Designing a minibinder against a bacterial CARDB domain-containing protein

A lone histidine, near the end of the target chain, sits in a binding site made mostly of beta strands. The target is a bacterial CARDB domain-containing protein, and the binder has 84 residues. Every structure and binding effect described here is a computed prediction, not a measurement.

Target sequence: MNLNINSSNQVNCIVNVTEQFGDTPSLDNGASVTVTITNRYGVLLAGESWPVALNNVVGVDGLYSKTFSPLVNLVEGERYRVVFNVTTSGGLLDECTHDAIAIKKEC

Starting binder: MEVEKSLEDLIKILKELLEKVKKADGDIKVEFEDGNVSLYVRKREEDGKYYIFIFVPFGNLSEKELLELHKEFVKAQKEAVKSQ

The predicted pose of the binder on its target:
Amino acid sequence: MNLNINSSNQVNCIVNVTEQFGDTPSLDNGASVTVTITNRYGVLLAGESWPVALNNVVGVDGLYSKTFSPLVNLVEGERYRVVFNVTTSGGLLDECTHDAIAIKKEC
Amino acid sequence: MEVEKSLEDLIKILKELLEKVKKADGDIKVEFEDGNVSLYVRKREEDGKYYIFIFVPFGNLSEKELLELHKEFVKAQKEAVKSQ
């Protein structure tokens, strides 16, 4: 995955629960979703107050989104870890980690 | 030149990932090759429920594209049983 240097970065998460596949999913609007960005050594990316909360999108059940202002402390070619922490309304605590590389998007 | 997947391609890939998940026993994390989209499914033993997380860590999606993606995921999850 890529972190865009000097441009906006958006993160999204859909939280849903089902008892079996094929049922209508229970989309969770009561979840707490946060994101943290560190380098590969676990050092927090400067310039933000981590963890950052994702907002439940009004009118879209179970969708959480956050658009960051440009993350000016990214180093081109450096590896980062993007960690989602989810607490569902039903009390499930979970964590999801993604590796990312900082790049410049060219016009 | 980098070319990002179209919304249609993303939906197709995630439908394929959901097919793999329905056959699974336990937790599965499947990522698309470039890591732009992840499907994570956790079966919680305490309640027997499936918790499904779809992460789009860095998609430059418009609001319209996010709504379409969400709609298609809900539809695909519901339809996963019919392809058995």

At the start, the binder's third strand pairs with the target strand running from N12 to T18, with its second strand and second helix on either side. Each design adds mutations to the incumbent, the best binder so far, and they carry forward only if it takes over.

True or false: H70->Y with V81->L is predicted to weaken the starting binder.

Result: False, it is predicted stronger and becomes the incumbent. In the second helix, Y70 keeps the histidine's hydrogen bond to the target's D61 backbone and its packing on I14 and V60, and adds packing on D61 and L63. L81 trades target G22 for P25. Larger side chains may fill this flank better, though neither mutation is tested alone.

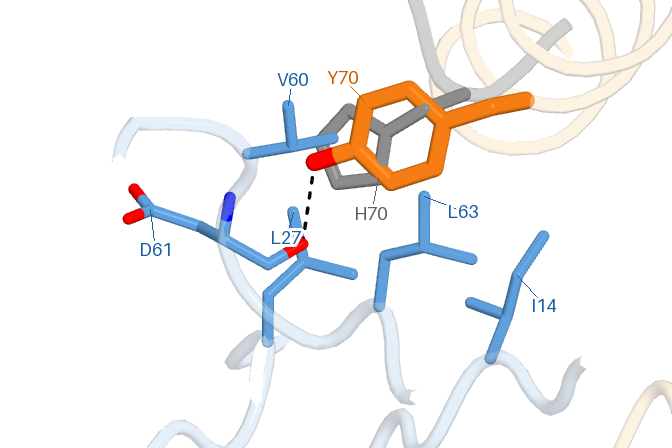
H70->Y beside target I14, V60, D61 and L63, with the old side chain gray, the new one orange and target residues blue. Dashes in these pictures mark polar contacts in a single prediction; only those that persist from model to model count as bonds in the text.

Is predicted binding enhanced by K49->N with I52->N?

Result: No, it is greatly diminished. Both lie in the third strand. Position 49 only grazes target E19 either way, but N52 loses the backbone pairing that I52 now has with target T18, and the pose shifts. Asparagine favors strands less than isoleucine, which may loosen the pairing.

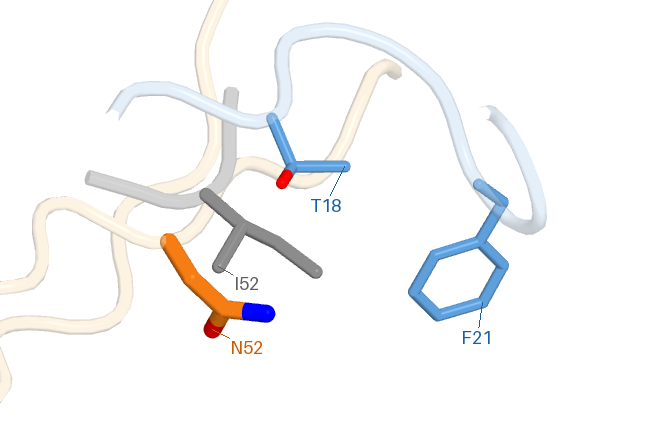
I52->N with target T18 and F21.

Is the R44->Y, F58->G design expected to bind worse than the incumbent?

Result: Yes, it is predicted worse. Second-strand position 44 makes little contact as either residue. In the third strand, F58 pairs with the target's N12 backbone and packs on N12 and I14, whereas G58 only brushes N2 and Q10. Flexible glycine probably costs both packing and strand order.

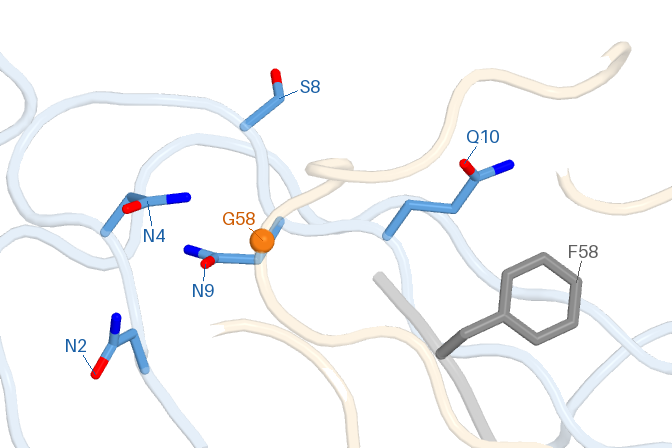
F58->G near target N2, N9 and Q10, with the old binder laid onto the new pose.

Is the E46->L, Y70->F design predicted to be the better binder?

Result: No, it is predicted worse. L46, in the second strand, gains packing on target L92. F70 still covers target I14 and V60 but has no hydroxyl for the D61 backbone, and that lost hydrogen bond may outweigh the added nonpolar contact.

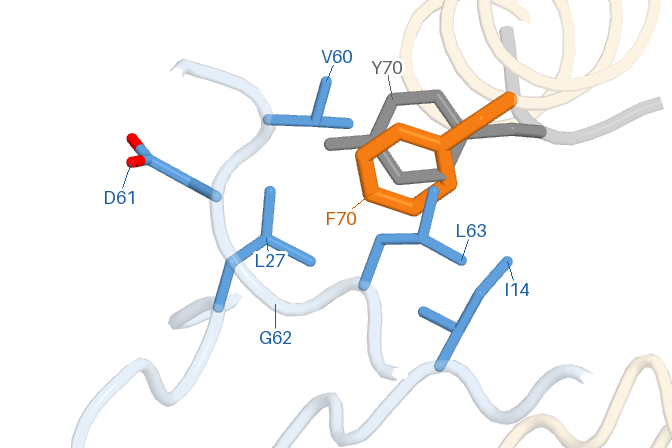
Y70->F among target I14, L27, V60 and D61.

True or false: Y51->Q with F53->L makes a weaker binder in the model.

Result: True, it is predicted weaker. In the third strand, Q51 keeps target L92 but loses E19. F53 packs on target V17, V86, T88 and D94, while L53 reaches only V15 and D94. Shrinking both rings together may leave this surface poorly covered.

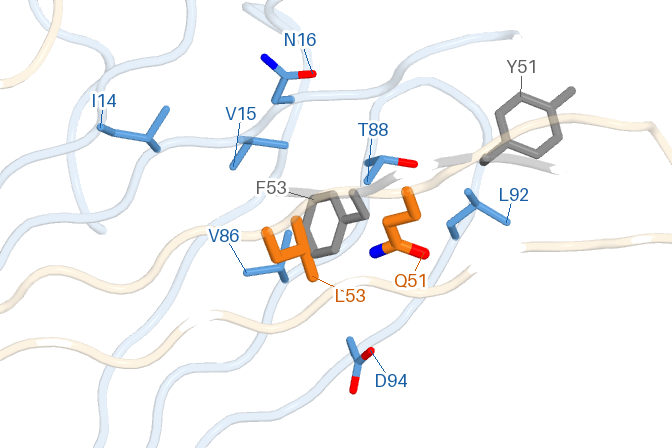
F53->L and Y51->Q near target V15, V86, T88 and L92, with the old binder laid onto the new pose.

Is computed binding enhanced by E33->T with G35->F?

Result: No, it is diminished. First-strand E33 hydrogen bonds to target H98, which the shorter threonine fails to do. In the adjoining loop, G35 grazes target M1, and F35 finds no lasting contact. The loop may need glycine's flexibility.

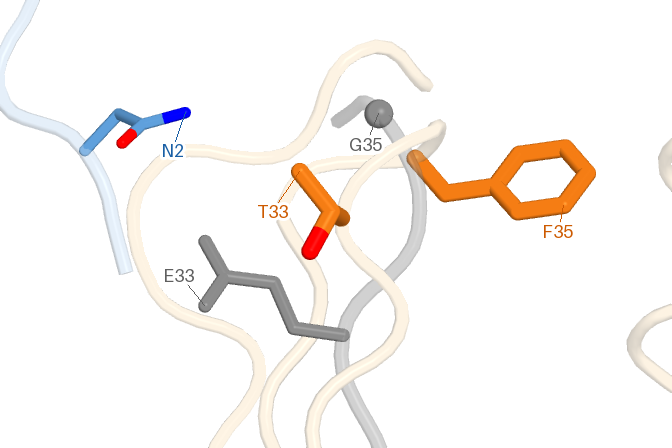
E33->T and G35->F with target N2, the old binder laid onto the new pose.

Is the G35->W, L66->I design modelled as worse than the incumbent?

Result: Yes, it is predicted worse. W35 also finds no stable partner, and second-helix I66 keeps target N12 but gives up L63. The pose moves, and binder E33 loses target H98. Bulk in the loop is again a suspect.

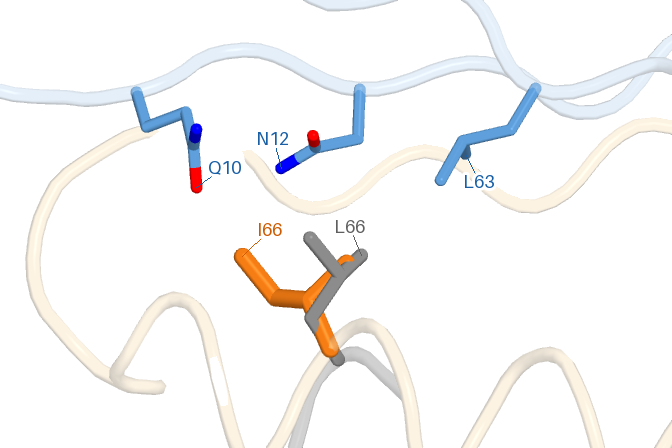
L66->I beside target Q10, N12 and L63.

Is the P57->E, G59->V design predicted to be the better binder?

Result: Yes, it is predicted far better and becomes the incumbent. The old proline and glycine, late in the third strand, hardly reach the target. E57 packs on target C13, F84 and C96 and hydrogen bonds to H98, while V59 packs on M1 and V11. Proline lacks a backbone NH and glycine is floppy, so replacing them plausibly firms up the strand as well.

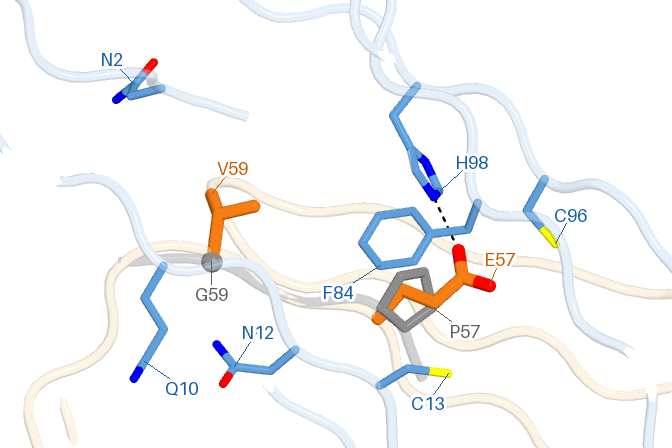
P57->E and G59->V near target N12, C13, F84, C96 and H98.

True or false: V59->A with Y70->H is expected to weaken binding.

Result: True, it is predicted much weaker. A59 loses the packing on target M1 and V11, the pose shifts, and the binder's loop loses its bonds to the M1 and N2 backbone. H70 retains the hydrogen bond to target D61, so the missing valine may matter more, although the two effects cannot be separated.

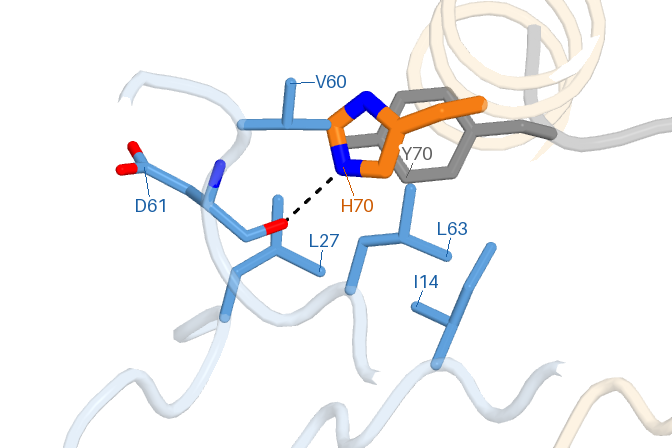
Y70->H among target I14, V60, D61 and L63.

Is predicted binding enhanced by Y40->K with Y51->K?

Result: Yes, it is enhanced, and this design is the new incumbent. Second-strand K40 keeps the tyrosine's packing on target D94 and C96, turns a hydrogen bond with D94 into a salt bridge, and bonds to the E95 backbone. K51 loses target V17 but stays on E19. Positive charge probably suits these acidic neighbors.

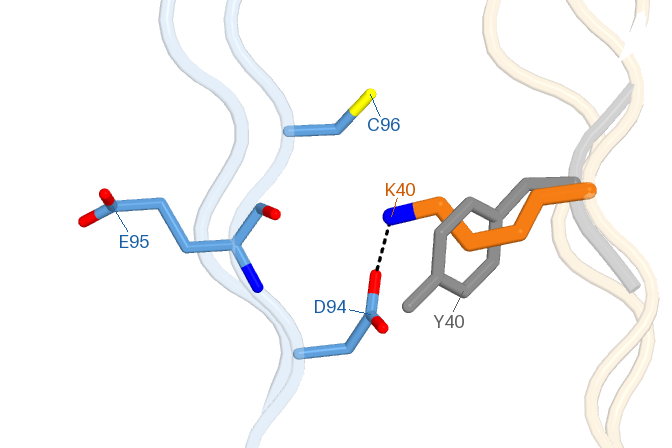
Y40->K beside target D94, E95 and C96.

Is the E46->V, F55->L design expected to bind worse than the incumbent?

Result: Yes, it is predicted far worse. V46 merely brushes target L92. Third-strand L55 keeps target V15, V86 and D94 but loses T88, and binder K40 and R42 each lose a contact. The ring may fill this patch better, though these small changes do not fully explain the drop.

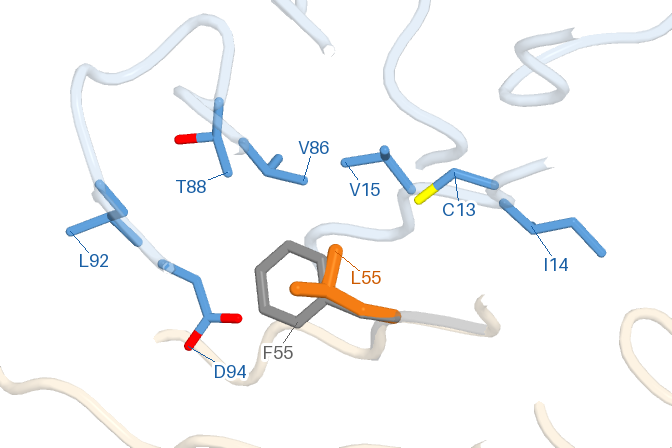
F55->L near target V15, V86, T88 and D94.

Is the R42->F, K78->R design predicted to be the better binder?

Result: No, it is predicted worse. Second-strand R42 packs on target L92, bonds to the L93 backbone and forms a salt bridge with D94. F42 only packs on D94. Helical R78 gains packing on target P25, apparently too little to compensate.

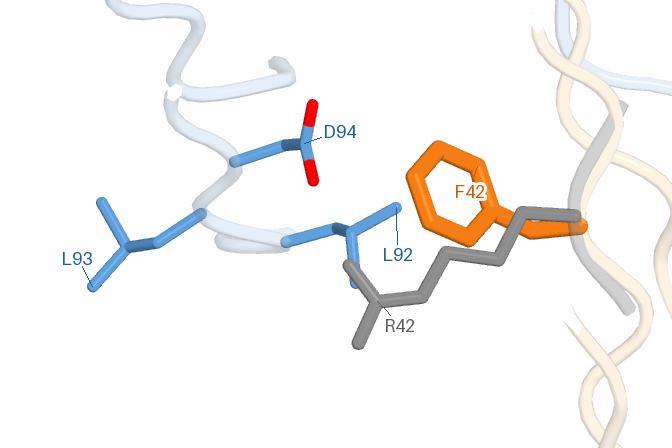
R42->F beside target L92, L93 and D94.

True or false: F53->L with I54->T makes a weaker binder in the model.

Result: False; predicted binding barely shifts, and the incumbent stays. L53 loses target T88 but keeps V17 and L92. T54, beta-branched like isoleucine, preserves the backbone pairing with target N16. Leucine at 53 is thus tolerated here, so its earlier setback may reflect Q51 or the different surrounding residues.

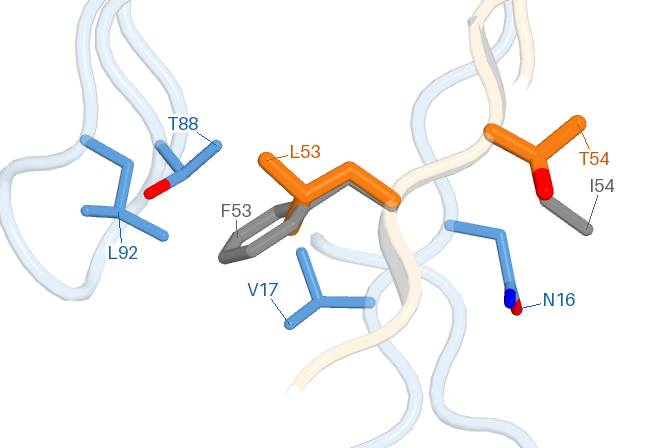
F53->L and I54->T with target N16, V17, T88 and L92.

Is computed binding enhanced by N36->V with K49->Y?

Result: No, it is sharply diminished. Loop residue N36 hydrogen bonds to the target's N2 backbone, whereas V36 packs on H98 and binder E33 loses its bond there. Y49 gives up the lysine's salt bridge with target E19. Polar links vanish at both ends of the interface, a likely cause.

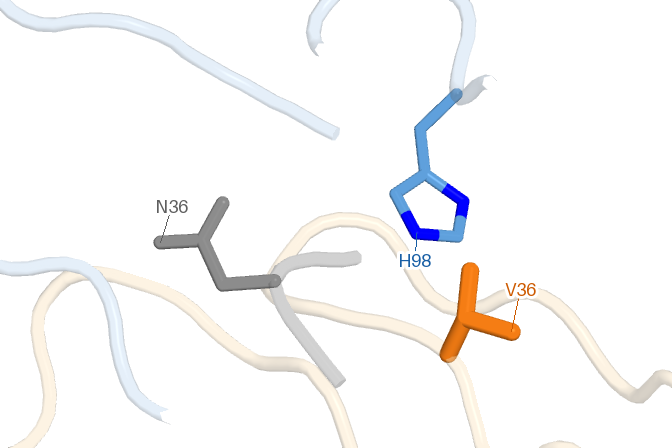
N36->V with target H98, the old binder laid onto the new pose.

Is the G35->I, K43->T design modelled as worse than the incumbent?

Result: Yes, it is predicted worse. G35 now pairs with the target's M1 backbone, and I35 loses that contact. Second-strand T43 gives up only a glancing touch on target Q20. All three bulky replacements for G35 fare worse, each with a different partner mutation, suggesting that the loop needs glycine.

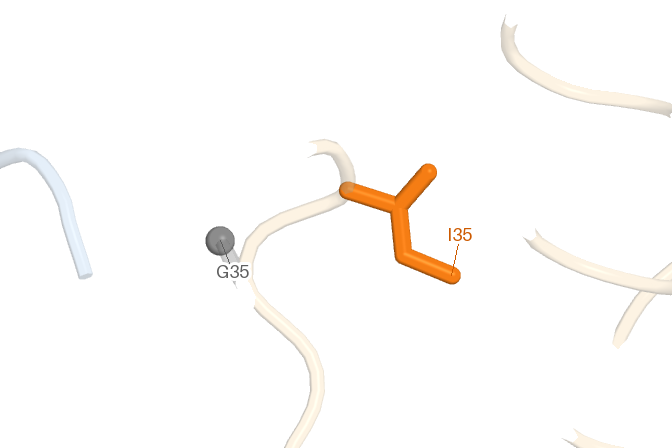
G35->I, with the old binder laid onto the new pose and no target residue close enough to draw.

Is the R42->I, S83->K design predicted to be the better binder?

Result: No, it is predicted worse. I42 packs on target L92 and D94 but, like phenylalanine, makes neither the salt bridge nor the hydrogen bond. K83, in the binder's tail, gains packing on target F21. Arginine's charged tip again seems to be what is missed.

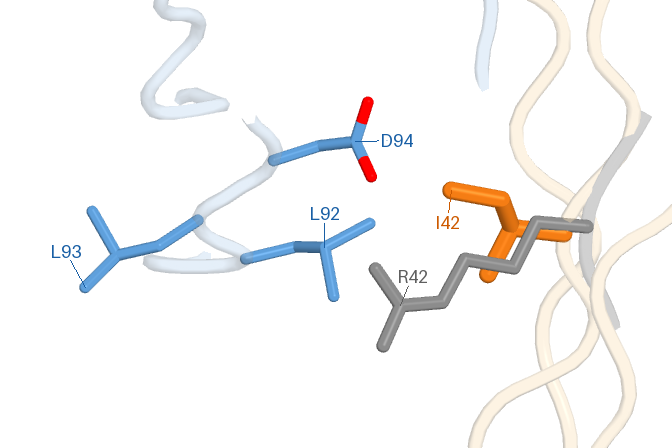
R42->I beside target L92, L93 and D94.

The best design overall carries H70->Y, V81->L, P57->E, G59->V, Y40->K and Y51->K. It is predicted to bind far better than the start, with a confidently modelled interface.

Final binder: MEVEKSLEDLIKILKELLEKVKKADGDIKVEFEDGNVSLKVRKREEDGKYKIFIFVEFVNLSEKELLELYKEFVKAQKEALKSQ

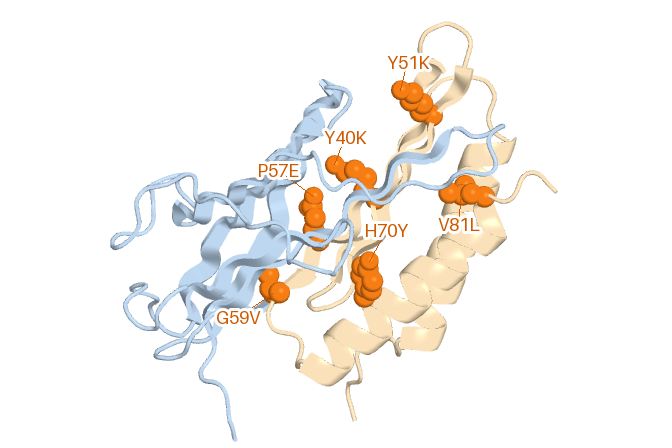
The whole final complex, with the target pale blue, the binder pale orange and side chains that differ from the start as orange spheres.

The predictions favor a long edge strand, with binder positions 50 to 60 pairing along target Q20 to Q10. They favor strand-friendly side chains there: I52, F55 over target V15 and V86, F58 on I14, and V59 on M1 and V11, with E57 reaching H98. Leucine at 53 and threonine at 54 appear tolerable together.

Around that strand, the models prefer positive charge at binder 40 and 42 for target D94, and at 49 and 51 near target E19. They also prefer tyrosine at 70 for the target's D61 backbone, E33 for its H98, and G35 and N36 for its first two residues. Since the mutations come in pairs, each preference is an inference. The predictions disfavor proline or glycine at 57 to 59, bulk at 35, and nonpolar replacements for side chains that make salt bridges or hydrogen bonds.